The target is a bacterial cytidine deaminase.

Target sequence: MGFEINRESLIFDEEHMELLAEAWRVREMAHIIGPTKVGCAVLTLNKRIFSGCNVEHRYRSHDVHAEVNAITNMVSAGERSIEVIAIAAERERFTPCGACMDWIMQFGTEGCKVLVQSRQGESGSMYTANELMPYYPK

Starting binder sequence: SMKRKFERDNKKAILFFIQGLIETNAGENPDKKLIIRKFKKALKYSKKMYKLLQANPNADPIVIEKVEKAIKLSKRKIKKAQ

Modelled complex:
Amino acid sequence: MGFEINRESLIFDEEHMELLAEAWRVREMAHIIGPTKVGCAVLTLNKRIFSGCNVEHRYRSHDVHAEVNAITNMVSAGERSIEVIAIAAERERFTPCGACMDWIMQFGTEGCKVLVQSRQGESGSMYTANELMPYYPK
Amino acid sequence: SMKRKFERDNKKAILFFIQGLIETNAGENPDKKLIIRKFKKALKYSKKMYKLLQANPNADPIVIEKVEKAIKLSKRKIKKAQ
């Protein structure tokens, strides 16, 4: 008779949408060699927002990931605690890589949320950082 | 199906809302007419979602609340940009 809707597929609250929009905005500044632009925005405990995009180096082992860029901007501004991190990348089933998860786990609050969008018109995914890295050695 | 229509309307509501936010936060000279146009489109599709929920006997109260909040938020963004 009726139909079921996944609650997580719906429009996020305003704070999350602002963070995702900032991730999409900064993504357009990415300097890439490979195929994927990534934007990232972090919301701190003090409700400040910091963002960054990936910056790829001709020696690809020197690439700076969007997550690292955003987090280092946060730290340089004197903030140490991430409540929410949003990632925008036009890539199916994107999640942060293991190295970026290490950065997120180091600076994330206990309930730190990870928001991921692969298209501006998709609901995206919301995880806790612990869900993405459940066996992280504290 | 009604589920597929709902999902399409949700994607459009999200798309236009995010585009409205990006334009609102654009550098020195945000385009007010474009901002309002984007949020009006987001509002249009959120209202379509609400109508589909009213016709859905299995509508989840939390889903209804989220769509109602989305409608209110789009209206507030339109008013602020005017």

All structures and binding outcomes here are predictions from modeled complexes, not measurements.

## Round 1: I14Y

In the binder's first helix, I14 rests against target G121 and S123. What does the swap to tyrosine do?

Prediction: The design ranks far worse, and the model cannot place it reliably on the target. The ring may be too bulky for this spot.

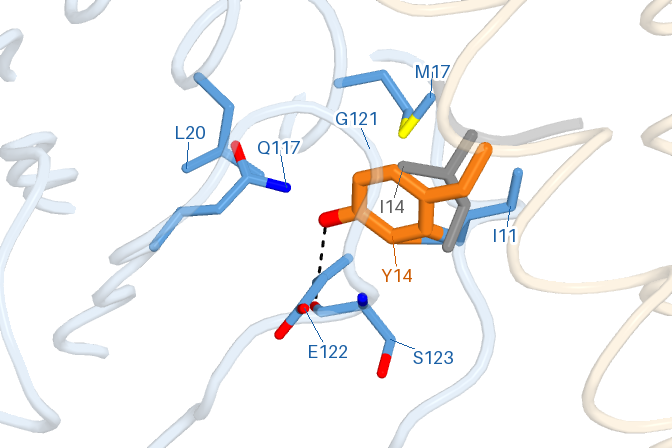
I14Y near target M17, G121 and S123, with the old side chain gray, the new one orange and target residues blue. In every panel, a dashed line is a polar contact in that particular model; the text follows the consensus of the predictions, so the two can differ.

## Round 2: F6Y

Binder F6, also in the first helix, touches target F3, I5 and L10. How does an added hydroxyl fare?

Prediction: Computed binding goes down. Y6 keeps target F3 and I5 but loses L10, and a polar group probably suits this greasy patch poorly.

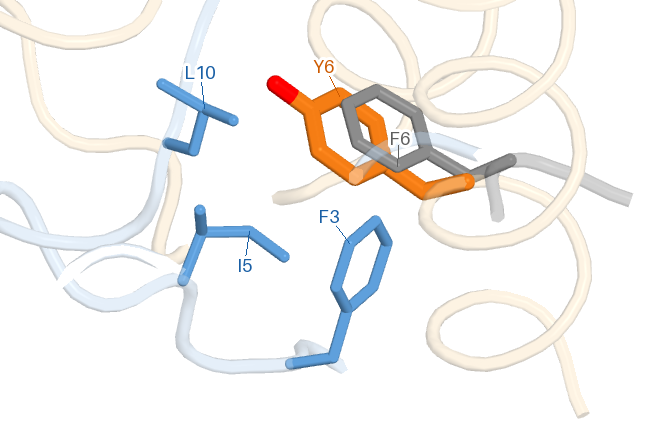
F6Y beside target F3, I5 and L10.

## Round 3: N10Y

One turn along, binder N10 hydrogen-bonds to the backbone of target S9. What happens with tyrosine here?

Prediction: Predicted affinity rises, and N10Y is carried forward. Y10 keeps that bond, adds one to the backbone of target I11, and lies against L10 and F12. Tyrosine likely suits this loop by both bonding to its backbone and covering nonpolar side chains.

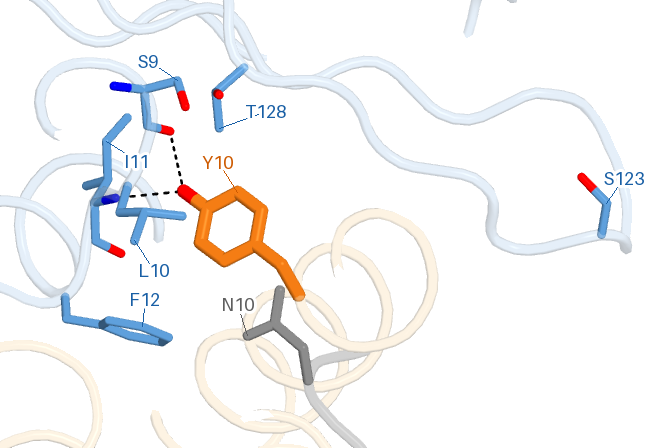
N10Y with target S9, L10, I11 and F12.

## Round 4: I14L

In the best design so far, binder I14 contacts target F12. Does leucine make a difference?

Prediction: The rank is about the same, so I14 stays. L14 touches target M17 instead, apparently trading one hydrophobic contact for another.

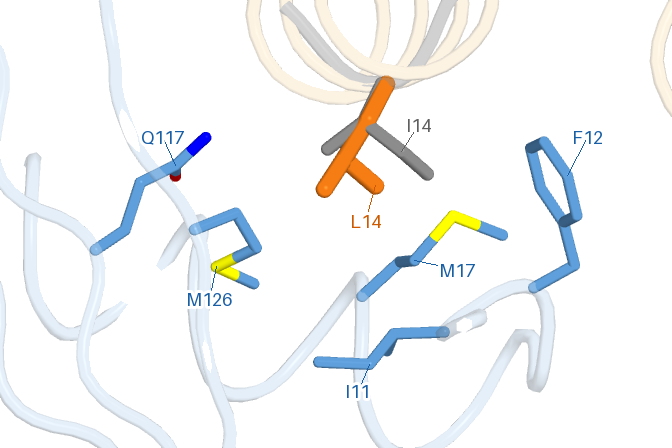
I14L near target F12 and M17.

## Round 5: N25R

Farther along the first helix, binder N25 hydrogen-bonds to target E18. What does a positive charge do here?

Prediction: Computed binding hardly moves, and the swap is set aside. The arginine forms salt bridges with target E18 and E22, but the target's own R25 is close, and repulsion may offset the gain.

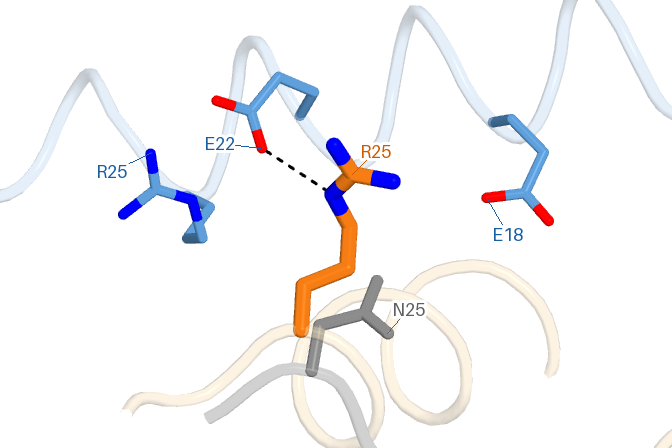
N25R with target E18, E22 and R25.

## Round 6: K66E

In the binder's third helix, K66 hydrogen-bonds to the backbone of target R7. Does reversing its charge matter?

Prediction: Predicted affinity holds about level, and K66 stays. E66 loses the bond and only grazes target F12, suggesting that the bond contributes little.

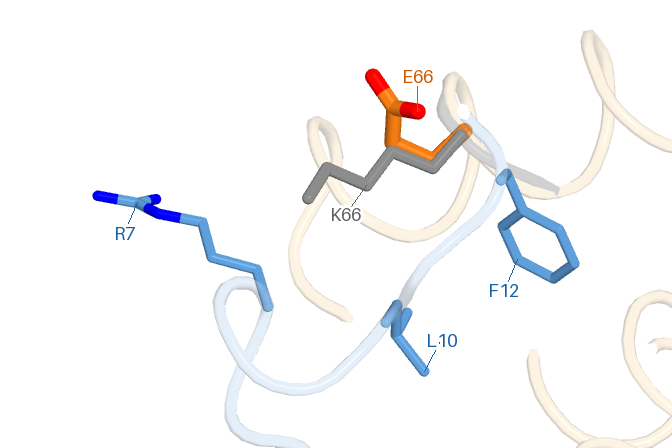
K66E near target R7, L10 and F12.

## Round 7: M2L

At the start of the first helix, binder M2 leans on target F3. How does leucine compare?

Prediction: The design ranks much as before, so M2 remains. L2 makes the same contact, and either hydrophobic side chain seems to serve.

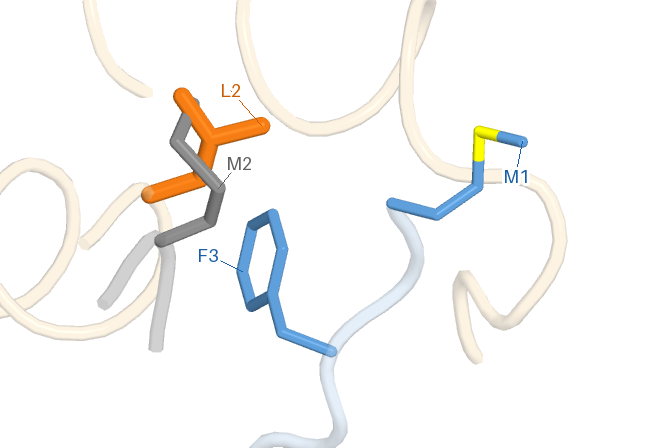
M2L beside target M1 and F3.

## Round 8: A70Y

Binder A70, in the third helix, sits against target F12. What comes of a much larger side chain?

Prediction: The design ranks worse. Y70 hydrogen-bonds to the backbone of target F12, but binder Y10 and M49 lose their packing against that residue. The new ring probably crowds a site that was already well filled.

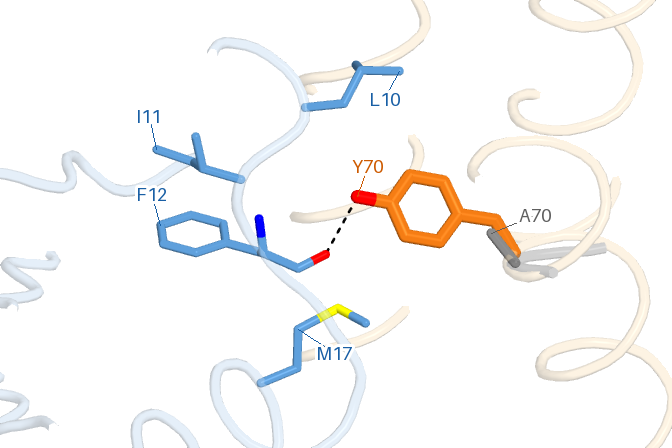
A70Y with target L10, I11, F12 and M17.

## Round 9: I18F

Binder I18, in the first helix, meets L20 and A21 on a target helix. How does phenylalanine fare?

Prediction: Predicted affinity falls sharply. F18 keeps both partners and reaches target M17, W24, Q117, Q120 and G121, while binder N25 loses its bond to target E18. More contacts need not mean a better fit: the ring may wedge the helices out of position.

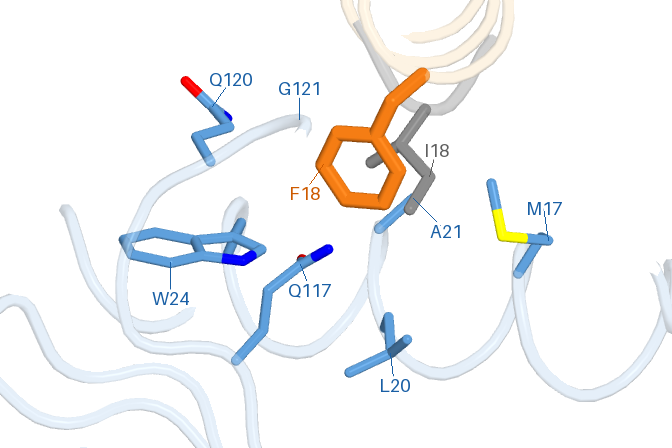
I18F among target M17, L20, A21, W24, Q117, Q120 and G121.

## Round 10: F17A

Next door, binder F17 lies against target M17. What follows from trimming it to alanine?

Prediction: Computed binding goes up, and F17A joins N10Y in the best design so far. A17 only brushes target M17, while binder A13 now reaches target F12 and binder K66 reaches target L10. Removing the ring may let the binder settle better, though other contacts are lost, including a salt bridge from binder K77 to target E14.

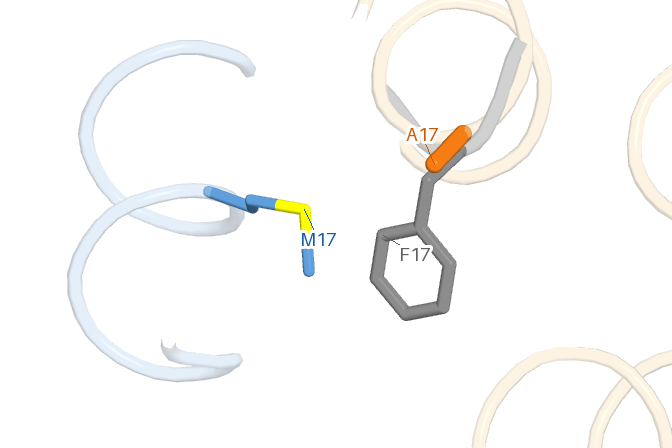
F17A beside target M17.

## Round 11: L21V

Binder L21, in the first helix, touches target M17 and E18. What is the effect of the shorter valine?

Prediction: The design ranks worse. V21 contacts target E18 and A21 but no longer M17. Leucine's reach may matter, as may its greater ease in forming a helix.

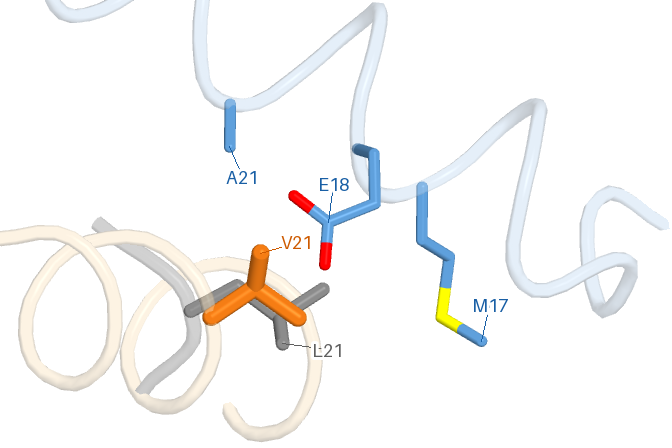
L21V near target M17, E18 and A21.

## Round 12: F6L

Binder F6 now contacts target F3 and I5. How does leucine do in its place?

Prediction: Computed binding is essentially unchanged, and F6 stays. L6 touches only target I5, and the binder loop at N56 and P57 loses some contacts, while binder K66 gains a salt bridge to target D13. An aromatic ring seems optional here.

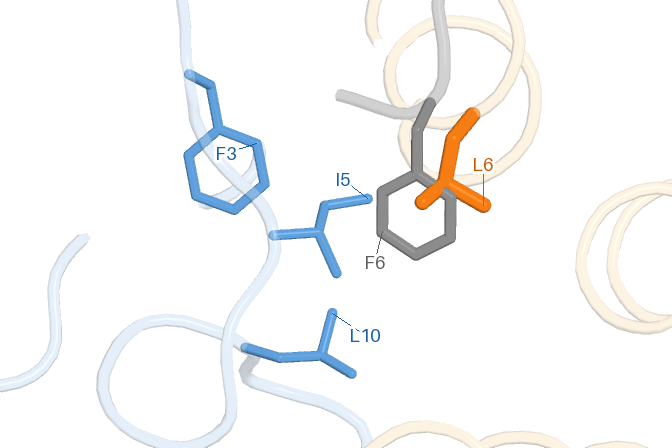
F6L with target F3, I5 and L10.

## Round 13: I14L+T24L+N56D

Binder I14 touches target I11, F12 and M17, while T24, also in the first helix, has no lasting target contact. Binder N56, in a loop, meets target G2 and F3 and bonds to the F3 backbone. What do the three swaps do together?

Prediction: Predicted affinity falls. L14 loses target F12, L24 stays clear of the target, and D56 keeps the old contacts, although binder P57 and N58 leave target G2. No single swap can be blamed.

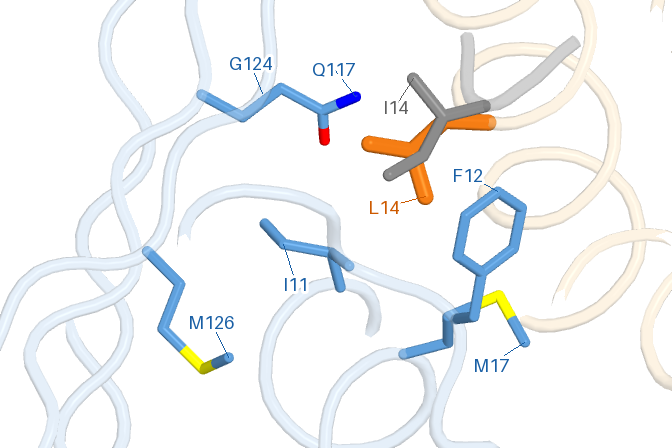
I14L, from the combined swaps, near target I11, F12 and M17.

## Round 14: F6Y+I18K+S46Y

Binder F6 touches target F3 and I5, and binder I18 meets target M17, L20 and A21. In the second helix, binder S46 just skims target F12. How does this combination fare?

Prediction: It ranks far worse, with no trustworthy bound arrangement. Burying lysine's charge among nonpolar residues is a plausible cause, but F6Y has already hurt alone, and Y46 adds bulk.

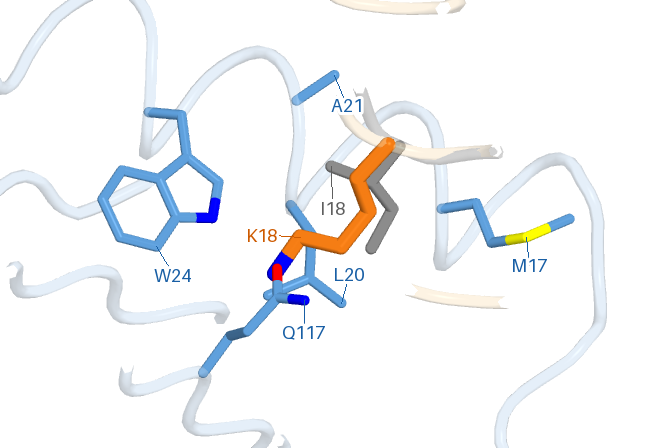
I18K, with the variant laid onto the earlier design's pose, near target M17, L20, A21 and W24.

## Round 15: F6L+Y10F+I18A

Binder F6 and I18 start with those same partners, while binder Y10 covers target L10, I11 and F12 and bonds to the I11 backbone. What happens when all three shrink?

Prediction: Computed binding goes down steeply, and the binder's placement is uncertain. F6L alone was tolerated, so suspicion falls on the lost hydroxyl at 10, the lost bulk at 18, or the combination.

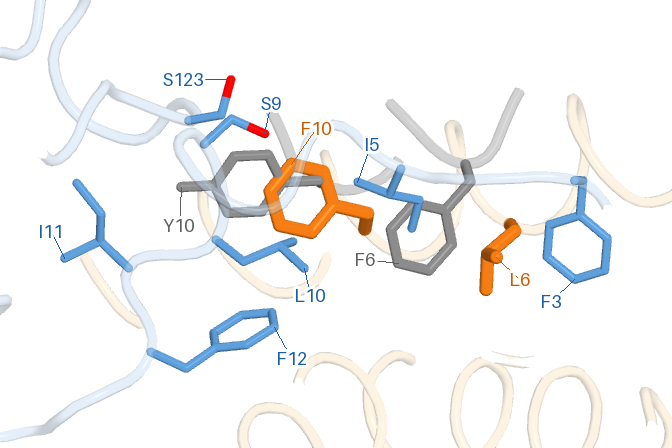
Y10F and F6L with target F3, I5, L10, I11 and F12.

## Round 16: F6T

Binder F6 still rests on target F3 and I5. What does the small, polar threonine do?

Prediction: Predicted affinity falls. T6 makes no consistent target contact, and binder M2 and N56 also lose contacts at the start of the target chain. Taken with tyrosine and leucine, this suggests that the position prefers a sizable, fully nonpolar side chain.

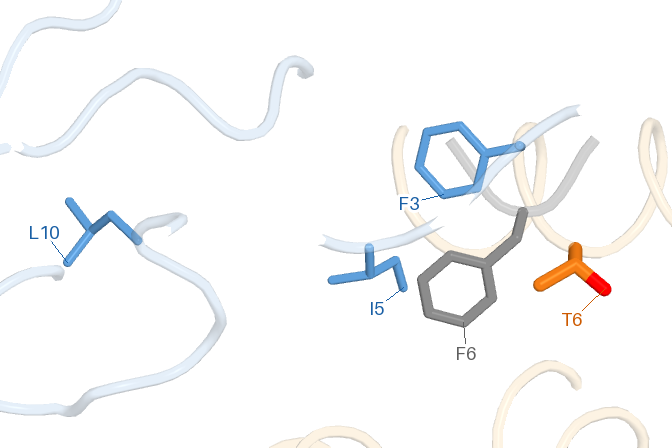
F6T near target F3, I5 and L10.

## Round 17: I14L+N25R+I62V

Binder I14 contacts target I11, F12 and M17, and binder N25 bonds to target E18. In the third helix, binder I62 leans on target R7. What is the joint effect?

Prediction: The design ranks better, and all three swaps are kept. L14 touches target F12 and M17, the new arginine pairs with target E18 and E22, and V62 stays against target R7. Binder K66 trades backbone bonds for a salt bridge to target D13. I14L and N25R were each neutral in an earlier design, and I62V was never tried alone, so the credit cannot be divided.

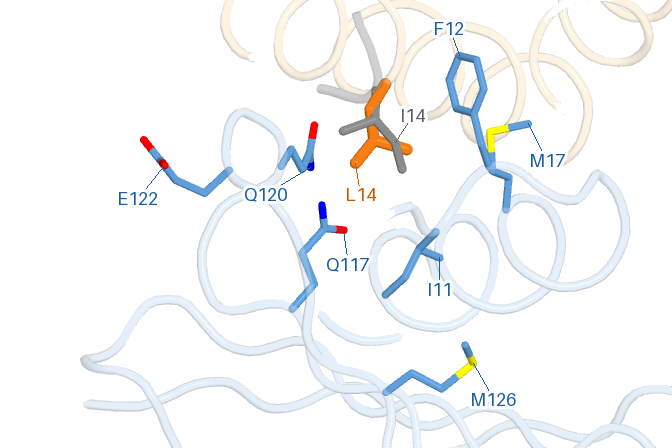
I14L, from the combined swaps, near target I11, F12 and M17.

## What the predictions favor

The best design overall carries N10Y+I14L+F17A+N25R+I62V. It ranks far better than the start, with a confidently modeled interface.

Final binder sequence: SMKRKFERDYKKALLFAIQGLIETRAGENPDKKLIIRKFKKALKYSKKMYKLLQANPNADPVVIEKVEKAIKLSKRKIKKAQ

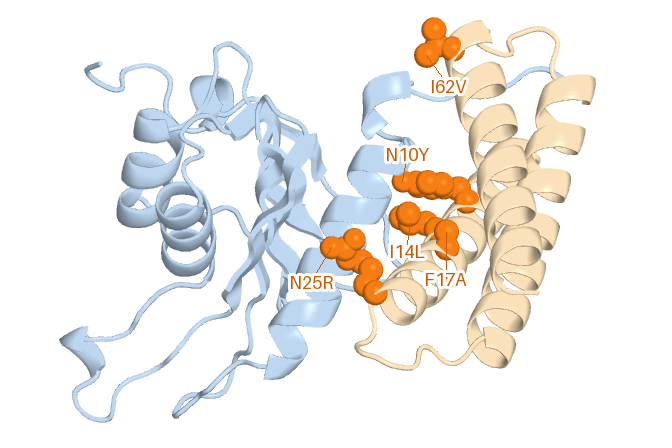
The final complex, with the target pale blue, the binder pale orange and side chains that differ from the start as orange spheres.

The binder's first helix carries much of the interface. The predictions favor phenylalanine or leucine at binder position 6, by target F3 and I5, and tyrosine at 10, bonding to the target loop's backbone and covering L10 and F12. Facing the target helix around M17 and A21, they favor isoleucine or leucine at 14, alanine at 17, isoleucine at 18 and leucine at 21.

Positive binder residues meet acidic target residues at the edge: R25 pairs with E18 and E22, K66 with D13, R76 with E14 and K77 with E18. Yet the single swaps at 25 and 66 changed little, so fit appears to matter more than those charges.

The predictions argue against aromatic rings at binder positions 14, 17, 18 and 70, hydroxyl-bearing side chains at 6, and valine at 21. Lysine or alanine at 18 is also suspect, though both were tried only alongside other swaps.